Client: The target is a DUF5071 domain-containing protein: MAIDVREHLPRDKFDIANAEALIALGHPAVSPVLPDLLEWLQDCNWPVSKPIGDFLTTLPNEMAPLIWTVLRGNDHVWKYWCIFRLISTMPADTAEQFRSELARLAEDPTETERQEELHEVAKDALNVLWPSDGG

The starting nanobody, numbered sequentially along its chain, is: QVQLAESGGGLVQPGGSLRLSCSASGGFDSIGIMGWYRQAPGKQRELVASINMKGSRRTNYADSVKGRFTISRDNVEKRVYLEMNNLKPEDTAVYYCNAELVLGEYWGQGTQVTVSS

Co-folded model of the target and the binder:
């Protein structure tokens, strides 16, 4: 059976109906468009980002390599929201691959990373994922 | 854990103005997004305005309020405001403050706004 997932990509930041249609199809049907869905988290202030973000949190293993593509890039705003919405909600064993990069962001950010407050969100994520001192 | 308290609601005539305030205590510095939602009787809660508290300071507004409402923040006083101008009867609702953190989401108790002749 053909699955026409690309016809349901949101057309704009208010297109909740198409976002929900993709969510209803679920994994693995939406696997080809997971990178497209992640682009809607470039600003989590957009209405469409909330249902998409909630859905992507249910797929931590599928999203981890896509998140790495963002972390290796230069869009510090997108990195912020990937950490805030996705990495912070992962099971600790899946999140472990990000721990060293979160620690670097928290303690040794570049100037542009600091201006986008990546050190702050990284500290919050570390505290949530690996609470120190029996947290 | 964040506690949110709204104020500034009330009764106003069409064309009037109100300013809602939301104070946040217990964790303000960890809030990533704050916003205002509203719910009229018999309707679903809907986004009115939101503002990024960290990173790029972007705002977003429902189409029905663009040009009339302005969301802003005061990080010293740990507050977010909604300036509502040119109010219309369809703006009548309970307005709720919302805060999103890495760990969870918090809501205020709501403040009533009534726009009536």
């Amino acid at each position: 059976m053909a699955i026409d997932v690309r016809e349901h990509l949101p057309r704009d930041k208010f297109d909740i109906a198409n976002a929900e249609a993709l969510i209803a199809l679920g994994h693995p049907a939406v696997s080809p468009v997971l990178p497209d869905l992640l682009e809607w988290l470039q600003d989590c202030n957009w209405p469409v980002s909330k249902p998409i973000g909630d859905f992507l949190t249910t797929l931590p293993n599928e999203m981890a390599p896509l998140i790495w593509t963002v972390l290796r890039g230069n869009d510090h705003v997108w990195k912020y929201w990937c950490i805030f919405r996705l990495i912070s909600t992962m099971p600790a064993d899946t999140a472990e691959q990000f721990r060293s990069e979160l620690a670097r962001l928290a303690e040794d950010p570049t100037e542009t990373e600091r201006q986008e407050e990546l050190h702050e969100v990284a500290k919050d994520a570390l505290n949530v994922l690996w609470p120190s001192d029996g947290g | 854990q964040v506690q949110l308290a709204e104020s500034g609601g009330g009764l106003v005539q069409p064309g009037g103005s109100l300013r809602l305030s939301c104070s946040a205590s217990g964790g303000f510095d960890s809030i990533g997004i704050m916003g205002w939602y509203r719910q009229a009787p018999g309707k679903q809660r809907e986004l009115v305005a939101s503002i990024n508290m960290k990173g790029s300071r972007r705002t977003n507004y429902a189409d029905s309020v663009k040009g009339r409402f302005t969301i802003s923040r005061d990080n010293v006083e740990k507050r977010v405001y909604l300036e509502m101008n040119n109010l219309k009867p369809e703006d009548t609702a309970v307005y709720y403050c919302n805060a999103e953190l890495v760990l969870g989401e918090y809501w205020g108790q709501g403040t009533q706004v009534t726009v009536s002749s």

Consultant: Every structure and every effect on binding here comes from computation, not from measurement.

Client: What comes of mutating the nanobody's glycine 32 to alanine and leucine 103 to phenylalanine?

Consultant: The pair is predicted to be tolerated, with no gain, so the starting design remains the baseline. In CDR1, Ala32 rests against the target's Trp81 and Phe84, which glycine only grazes. In CDR3, Phe103 keeps leucine's contact with target Val128 and adds Thr89. Extra contact evidently need not help.

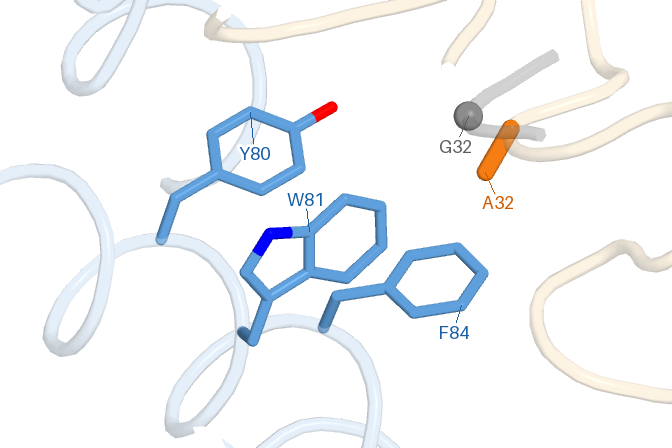
Glycine 32 to alanine near target Tyr80, Trp81 and Phe84, with the old residue gray, the new orange and the target blue. Only one of the repeated predictions is pictured each time, with dashes for its possible hydrogen bonds; the text counts only contacts that most of the models share.

Client: And glycine 32 to proline with leucine 101 to tyrosine?

Consultant: That ranks lower. Pro32 also meets target Trp81 and Phe84, while Tyr101, like leucine, hardly reaches Phe84. Elsewhere, binder Arg58 loses its salt bridge to target Asp43, and binder Leu103 leaves target Val128. Rigid proline may distort the loop, but either mutation could be responsible.

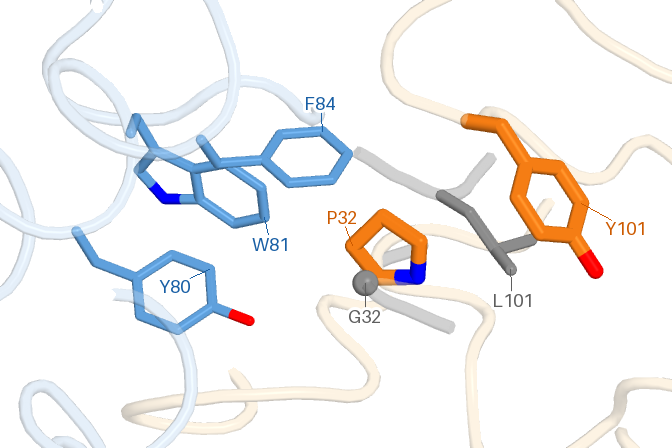
Glycine 32 to proline and leucine 101 to tyrosine, near target Tyr80, Trp81 and Phe84.

Client: What about serine 30 to arginine?

Consultant: It ranks about the same and is not kept. Arginine could pair with the target's acidic Asp124, but it merely brushes that residue, as serine does.

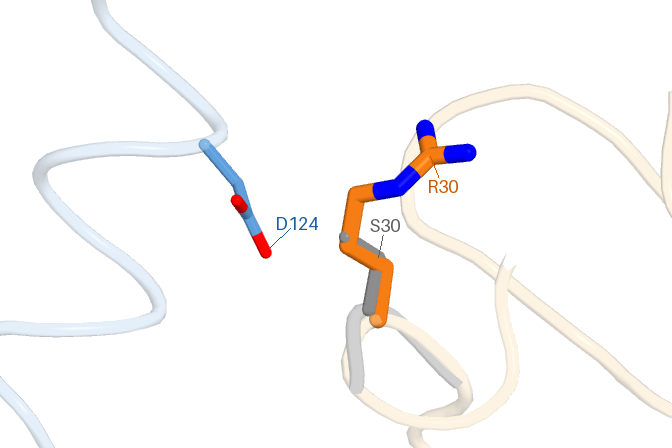
Serine 30 to arginine, near target Asp124.

Client: How do serine 50 to asparagine and valine 102 to isoleucine fare?

Consultant: They rank far higher and become the baseline. In CDR2, Ser50 hydrogen-bonds to target Asn45; the longer Asn50 lies against that residue and bonds to its backbone. Ile102 keeps valine's contacts with target Phe84 and Ser88, trading Val128 for Asp124. Binder Tyr37 also gains a hydrogen bond to target Lys50. A closer fit at either site could explain the gain.

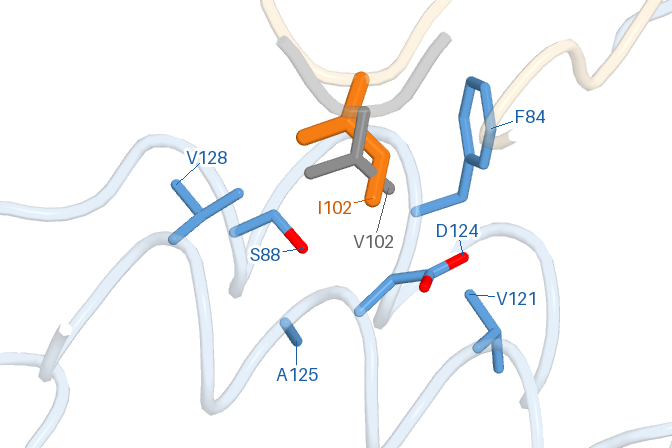
Valine 102 to isoleucine, among target Phe84, Ser88, Asp124 and Val128.

Client: What about leucine 101 to valine with leucine 103 to tyrosine?

Consultant: This round ranks worse than the new baseline. Position 101 stays at the fringe of target Phe84. Tyr103 retains target Val128, reaches Thr89 and hydrogen-bonds to the Ser88 backbone. These contacts do not explain the decline.

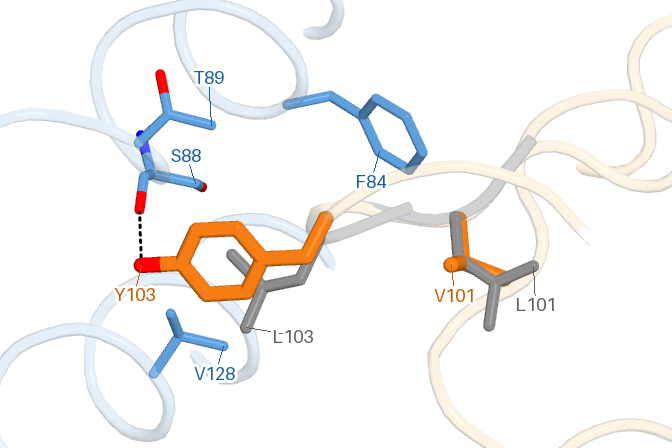
Leucine 101 to valine and leucine 103 to tyrosine, near target Phe84, Ser88, Thr89 and Val128.

Client: And serine 30 to leucine with asparagine 50 to phenylalanine?

Consultant: The combination is predicted to be damaging. In this baseline, Ser30 hydrogen-bonds to target Asp124, which leucine's side chain cannot do. Phe50 still touches target Asn45 but loses the bond to its backbone, and binder Tyr37 loses its bond to target Lys50. Removing polar partners probably accounts for the cost.

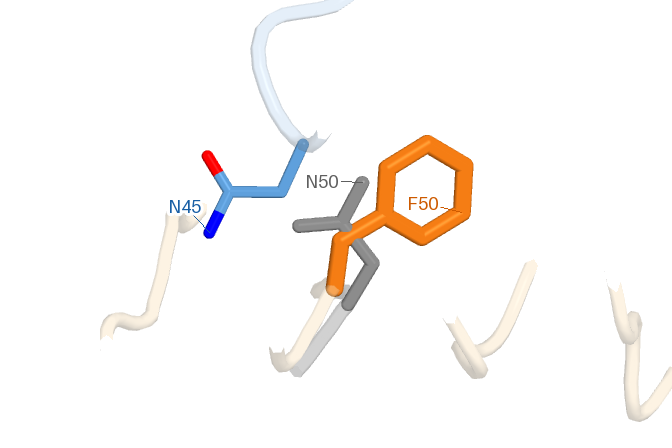
Asparagine 50 to phenylalanine, beside target Asn45.

Client: What happens with glutamate 100 to serine and leucine 101 to alanine?

Consultant: They are predicted to be tolerated, leaving the baseline unchanged. Glu100 forms a salt bridge with target Lys50, which Ser100 scarcely reaches, and position 101 only skims target Phe84 either way. Both the bridge and the leucine's bulk appear dispensable.

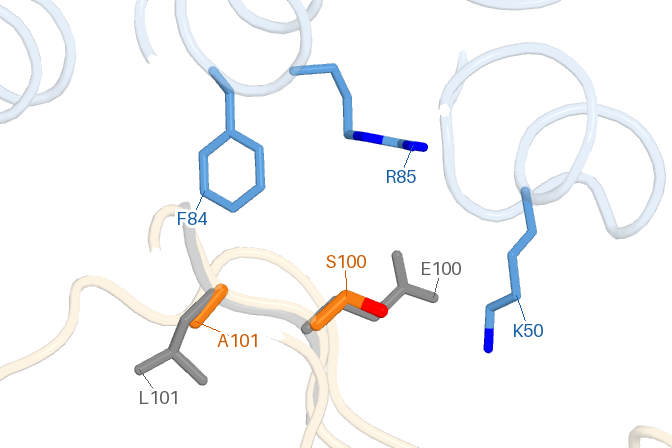
Glutamate 100 to serine and leucine 101 to alanine, near target Lys50, Phe84 and Arg85.

Client: How about serine 30 to arginine together with isoleucine 33 to tyrosine?

Consultant: That ranks far lower. Arg30 gives up serine's bond to target Asp124 and finds no stable partner. Ile33 sits against target Cys44, Asn45 and Trp81, whereas Tyr33 loses Asn45. The ring may be too bulky, but arginine could share the blame, since its earlier neutral result involves no loss of a hydrogen bond.

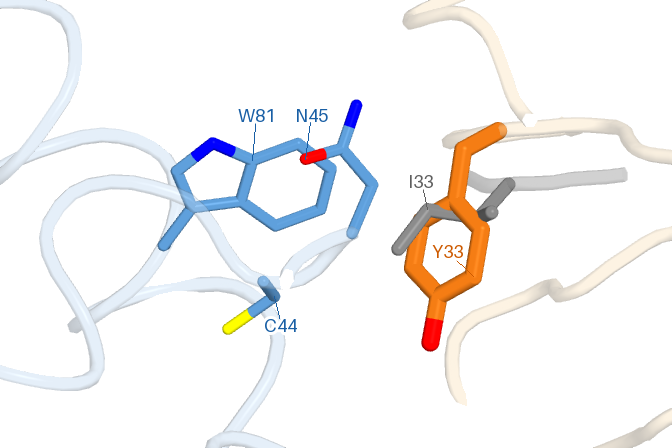
Isoleucine 33 to tyrosine, beside target Cys44, Asn45 and Trp81.

Client: And serine 30 to lysine with glutamate 100 to leucine?

Consultant: This pair is predicted to be advantageous, and both are carried forward. Lys30 lies along target Asp124, replacing a hydrogen bond with a salt bridge. Leu100 exchanges the apparently dispensable bridge to target Lys50 for hydrophobic contact with Phe84. Each suits its partner chemically, though their contributions cannot be separated.

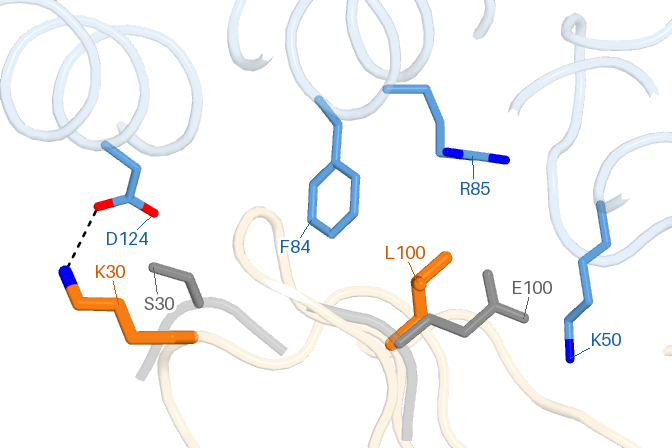
Serine 30 to lysine and glutamate 100 to leucine, near target Lys50, Phe84, Arg85 and Asp124.

Client: What of asparagine 50 to serine with asparagine 52 to glycine?

Consultant: The design ranks worse. Ser50 still hydrogen-bonds to target Asn45 but lacks asparagine's close packing. Gly52 has no side chain to replace Asn52's bonds to target Asp43 and Asn45, and binder Gly55 loses its backbone bond to target Glu117. New polar contacts nearby apparently fail to compensate.

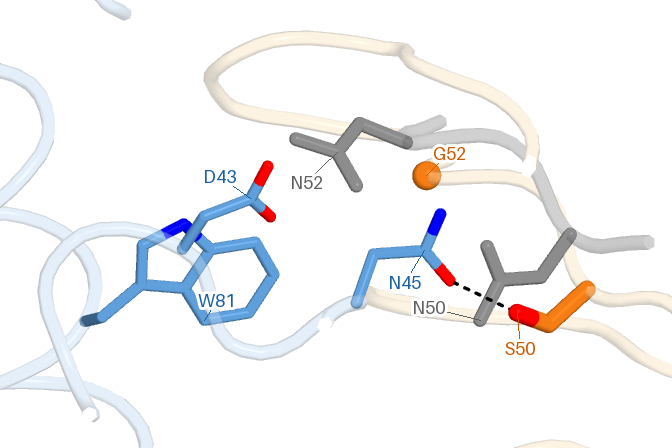
Asparagine 50 to serine and asparagine 52 to glycine, near target Asp43, Asn45 and Trp81.

Client: What does glycine 32 to alanine do alone?

Consultant: It ranks level with the baseline, so glycine stays. The added methyl again closes the gap to target Trp81 and Phe84 without evident benefit.

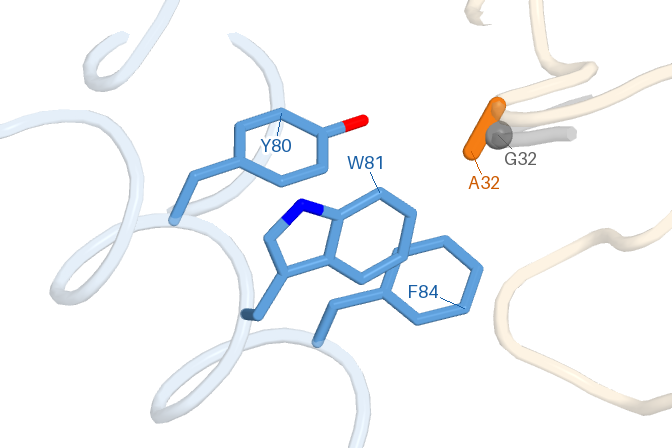
Glycine 32 to alanine, beside target Tyr80, Trp81 and Phe84.

Client: And isoleucine 33 to leucine?

Consultant: Leucine ranks higher and joins the baseline. It keeps isoleucine's contact with target Asn45 but gives up Cys44 and Trp81, while binder Arg58 gains contact with target Val77. The improvement belongs to this mutation, though the contacts do not clearly explain it. Branching farther from the backbone may fit more comfortably.

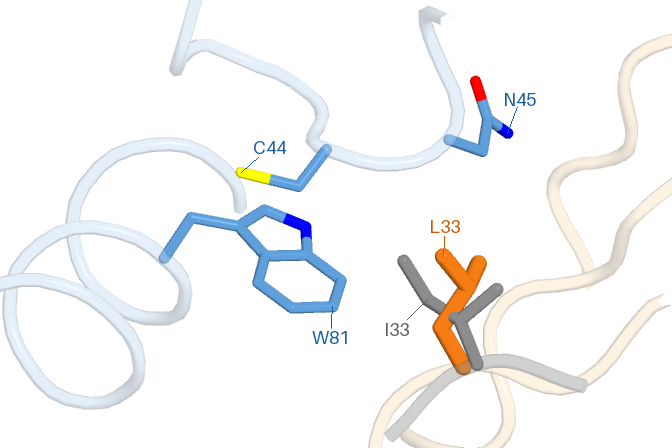
Isoleucine 33 to leucine, beside target Cys44, Asn45 and Trp81.

Client: How do asparagine 50 to proline and glycine 55 to glutamine compare?

Consultant: They rank lower. Pro50 touches target Asn45 but cannot donate a hydrogen bond to its backbone, and binder Asn52 also loses its bond to that residue. Gln55 meets target Val77 and bonds to Trp81, but forfeits glycine's backbone bond to Glu117. The lost bonds plausibly outweigh the new ones.

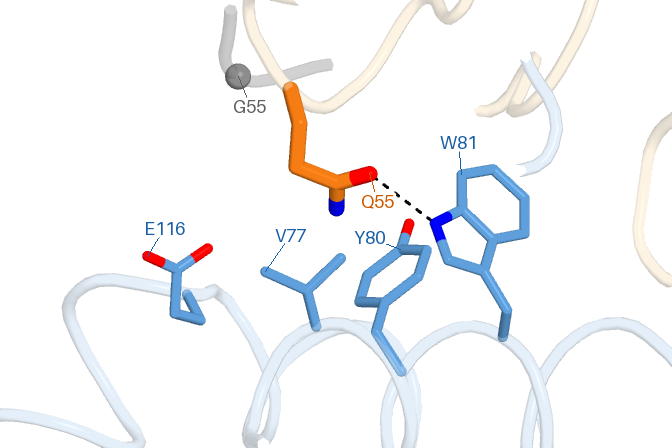
Glycine 55 to glutamine near target Val77, Tyr80, Trp81 and Glu116, with the old binder overlaid on the new pose.

Client: What about asparagine 50 to isoleucine with glycine 55 to leucine?

Consultant: This is predicted to be severely damaging. Ile50 contacts target Asn45 without asparagine's hydrogen bond. Leu55 preserves the backbone bond to target Glu117 and adds contact with Tyr80, Trp81 and Glu116. The missing bond is a likely cause, though leucine might also strain a turn suited to glycine.

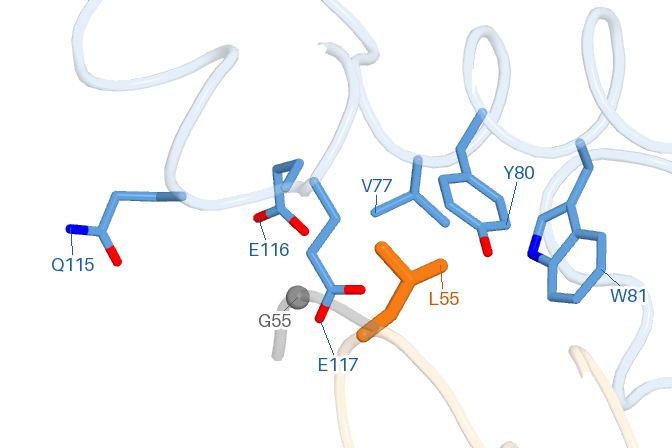
Glycine 55 to leucine, among target Tyr80, Trp81, Glu116 and Glu117.

Client: And leucine 33 to phenylalanine with glutamate 105 to phenylalanine?

Consultant: The round ranks worse, and neither is kept. Phe33 reaches target Cys44 and Trp81 in addition to Asn45. Phe105 leans on target Lys50 but cannot replace glutamate's salt bridge. Binder Asn60 and Leu103 also lose packing against target Asn45 and Val128, respectively. Crowding at 33 or the lost charge pair could be responsible.

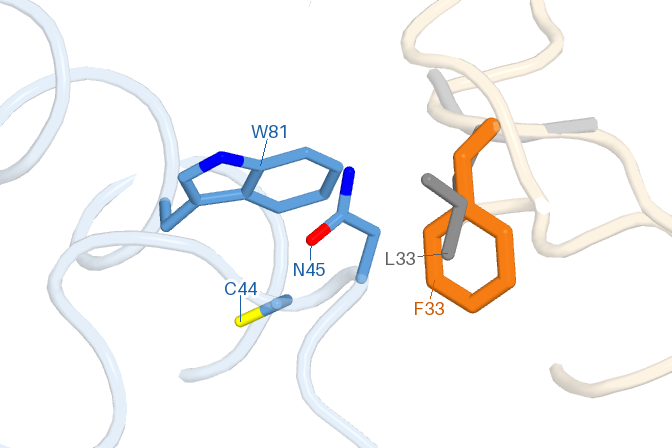
Leucine 33 to phenylalanine, beside target Cys44, Asn45 and Trp81.

Client: Which design ranks best overall?

Consultant: The one carrying serine 30 to lysine, isoleucine 33 to leucine, serine 50 to asparagine, glutamate 100 to leucine and valine 102 to isoleucine. It ranks far above the start, with a confidently predicted interface. Its sequence is: QVQLAESGGGLVQPGGSLRLSCSASGGFDKIGLMGWYRQAPGKQRELVANINMKGSRRTNYADSVKGRFTISRDNVEKRVYLEMNNLKPEDTAVYYCNALLILGEYWGQGTQVTVSS

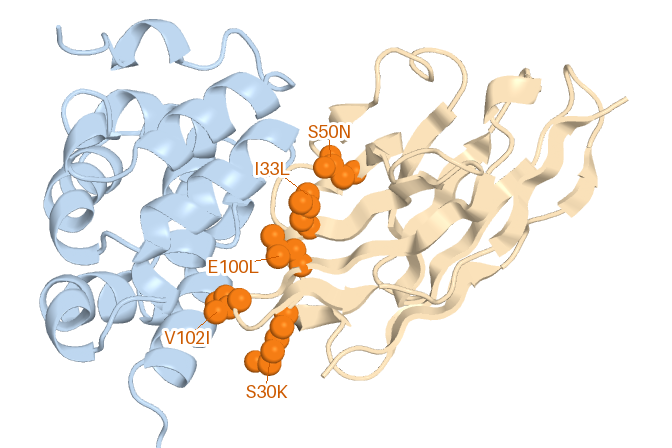
The final complex, with the target pale blue, the binder pale orange and side chains that differ from the start as orange spheres.

Client: So what does this target want from a binder?

Consultant: The predictions favor polar partners for the target's Asp43 to Asn45 loop: binder Asn50, Asn52 and framework Asn60 for hydrogen bonds, and Arg58 for a salt bridge, with leucine alongside at 33. They favor aliphatic Leu100, Ile102 and Leu103 against the target's helical patch around Phe84 and Val128. The best model also pairs binder Lys30 with target Asp124, binder Glu105 with target Lys50, and the binder's Gly55 backbone with target Glu117.

Designs rank lower with nonpolar residues at binder position 50, aromatic rings at 33, glycine at 52 or larger residues at 55, although each comes with a second mutation. Added contact at 32 or 103 brings no predicted benefit, so matching the target's chemistry appears to matter more than touching more of it.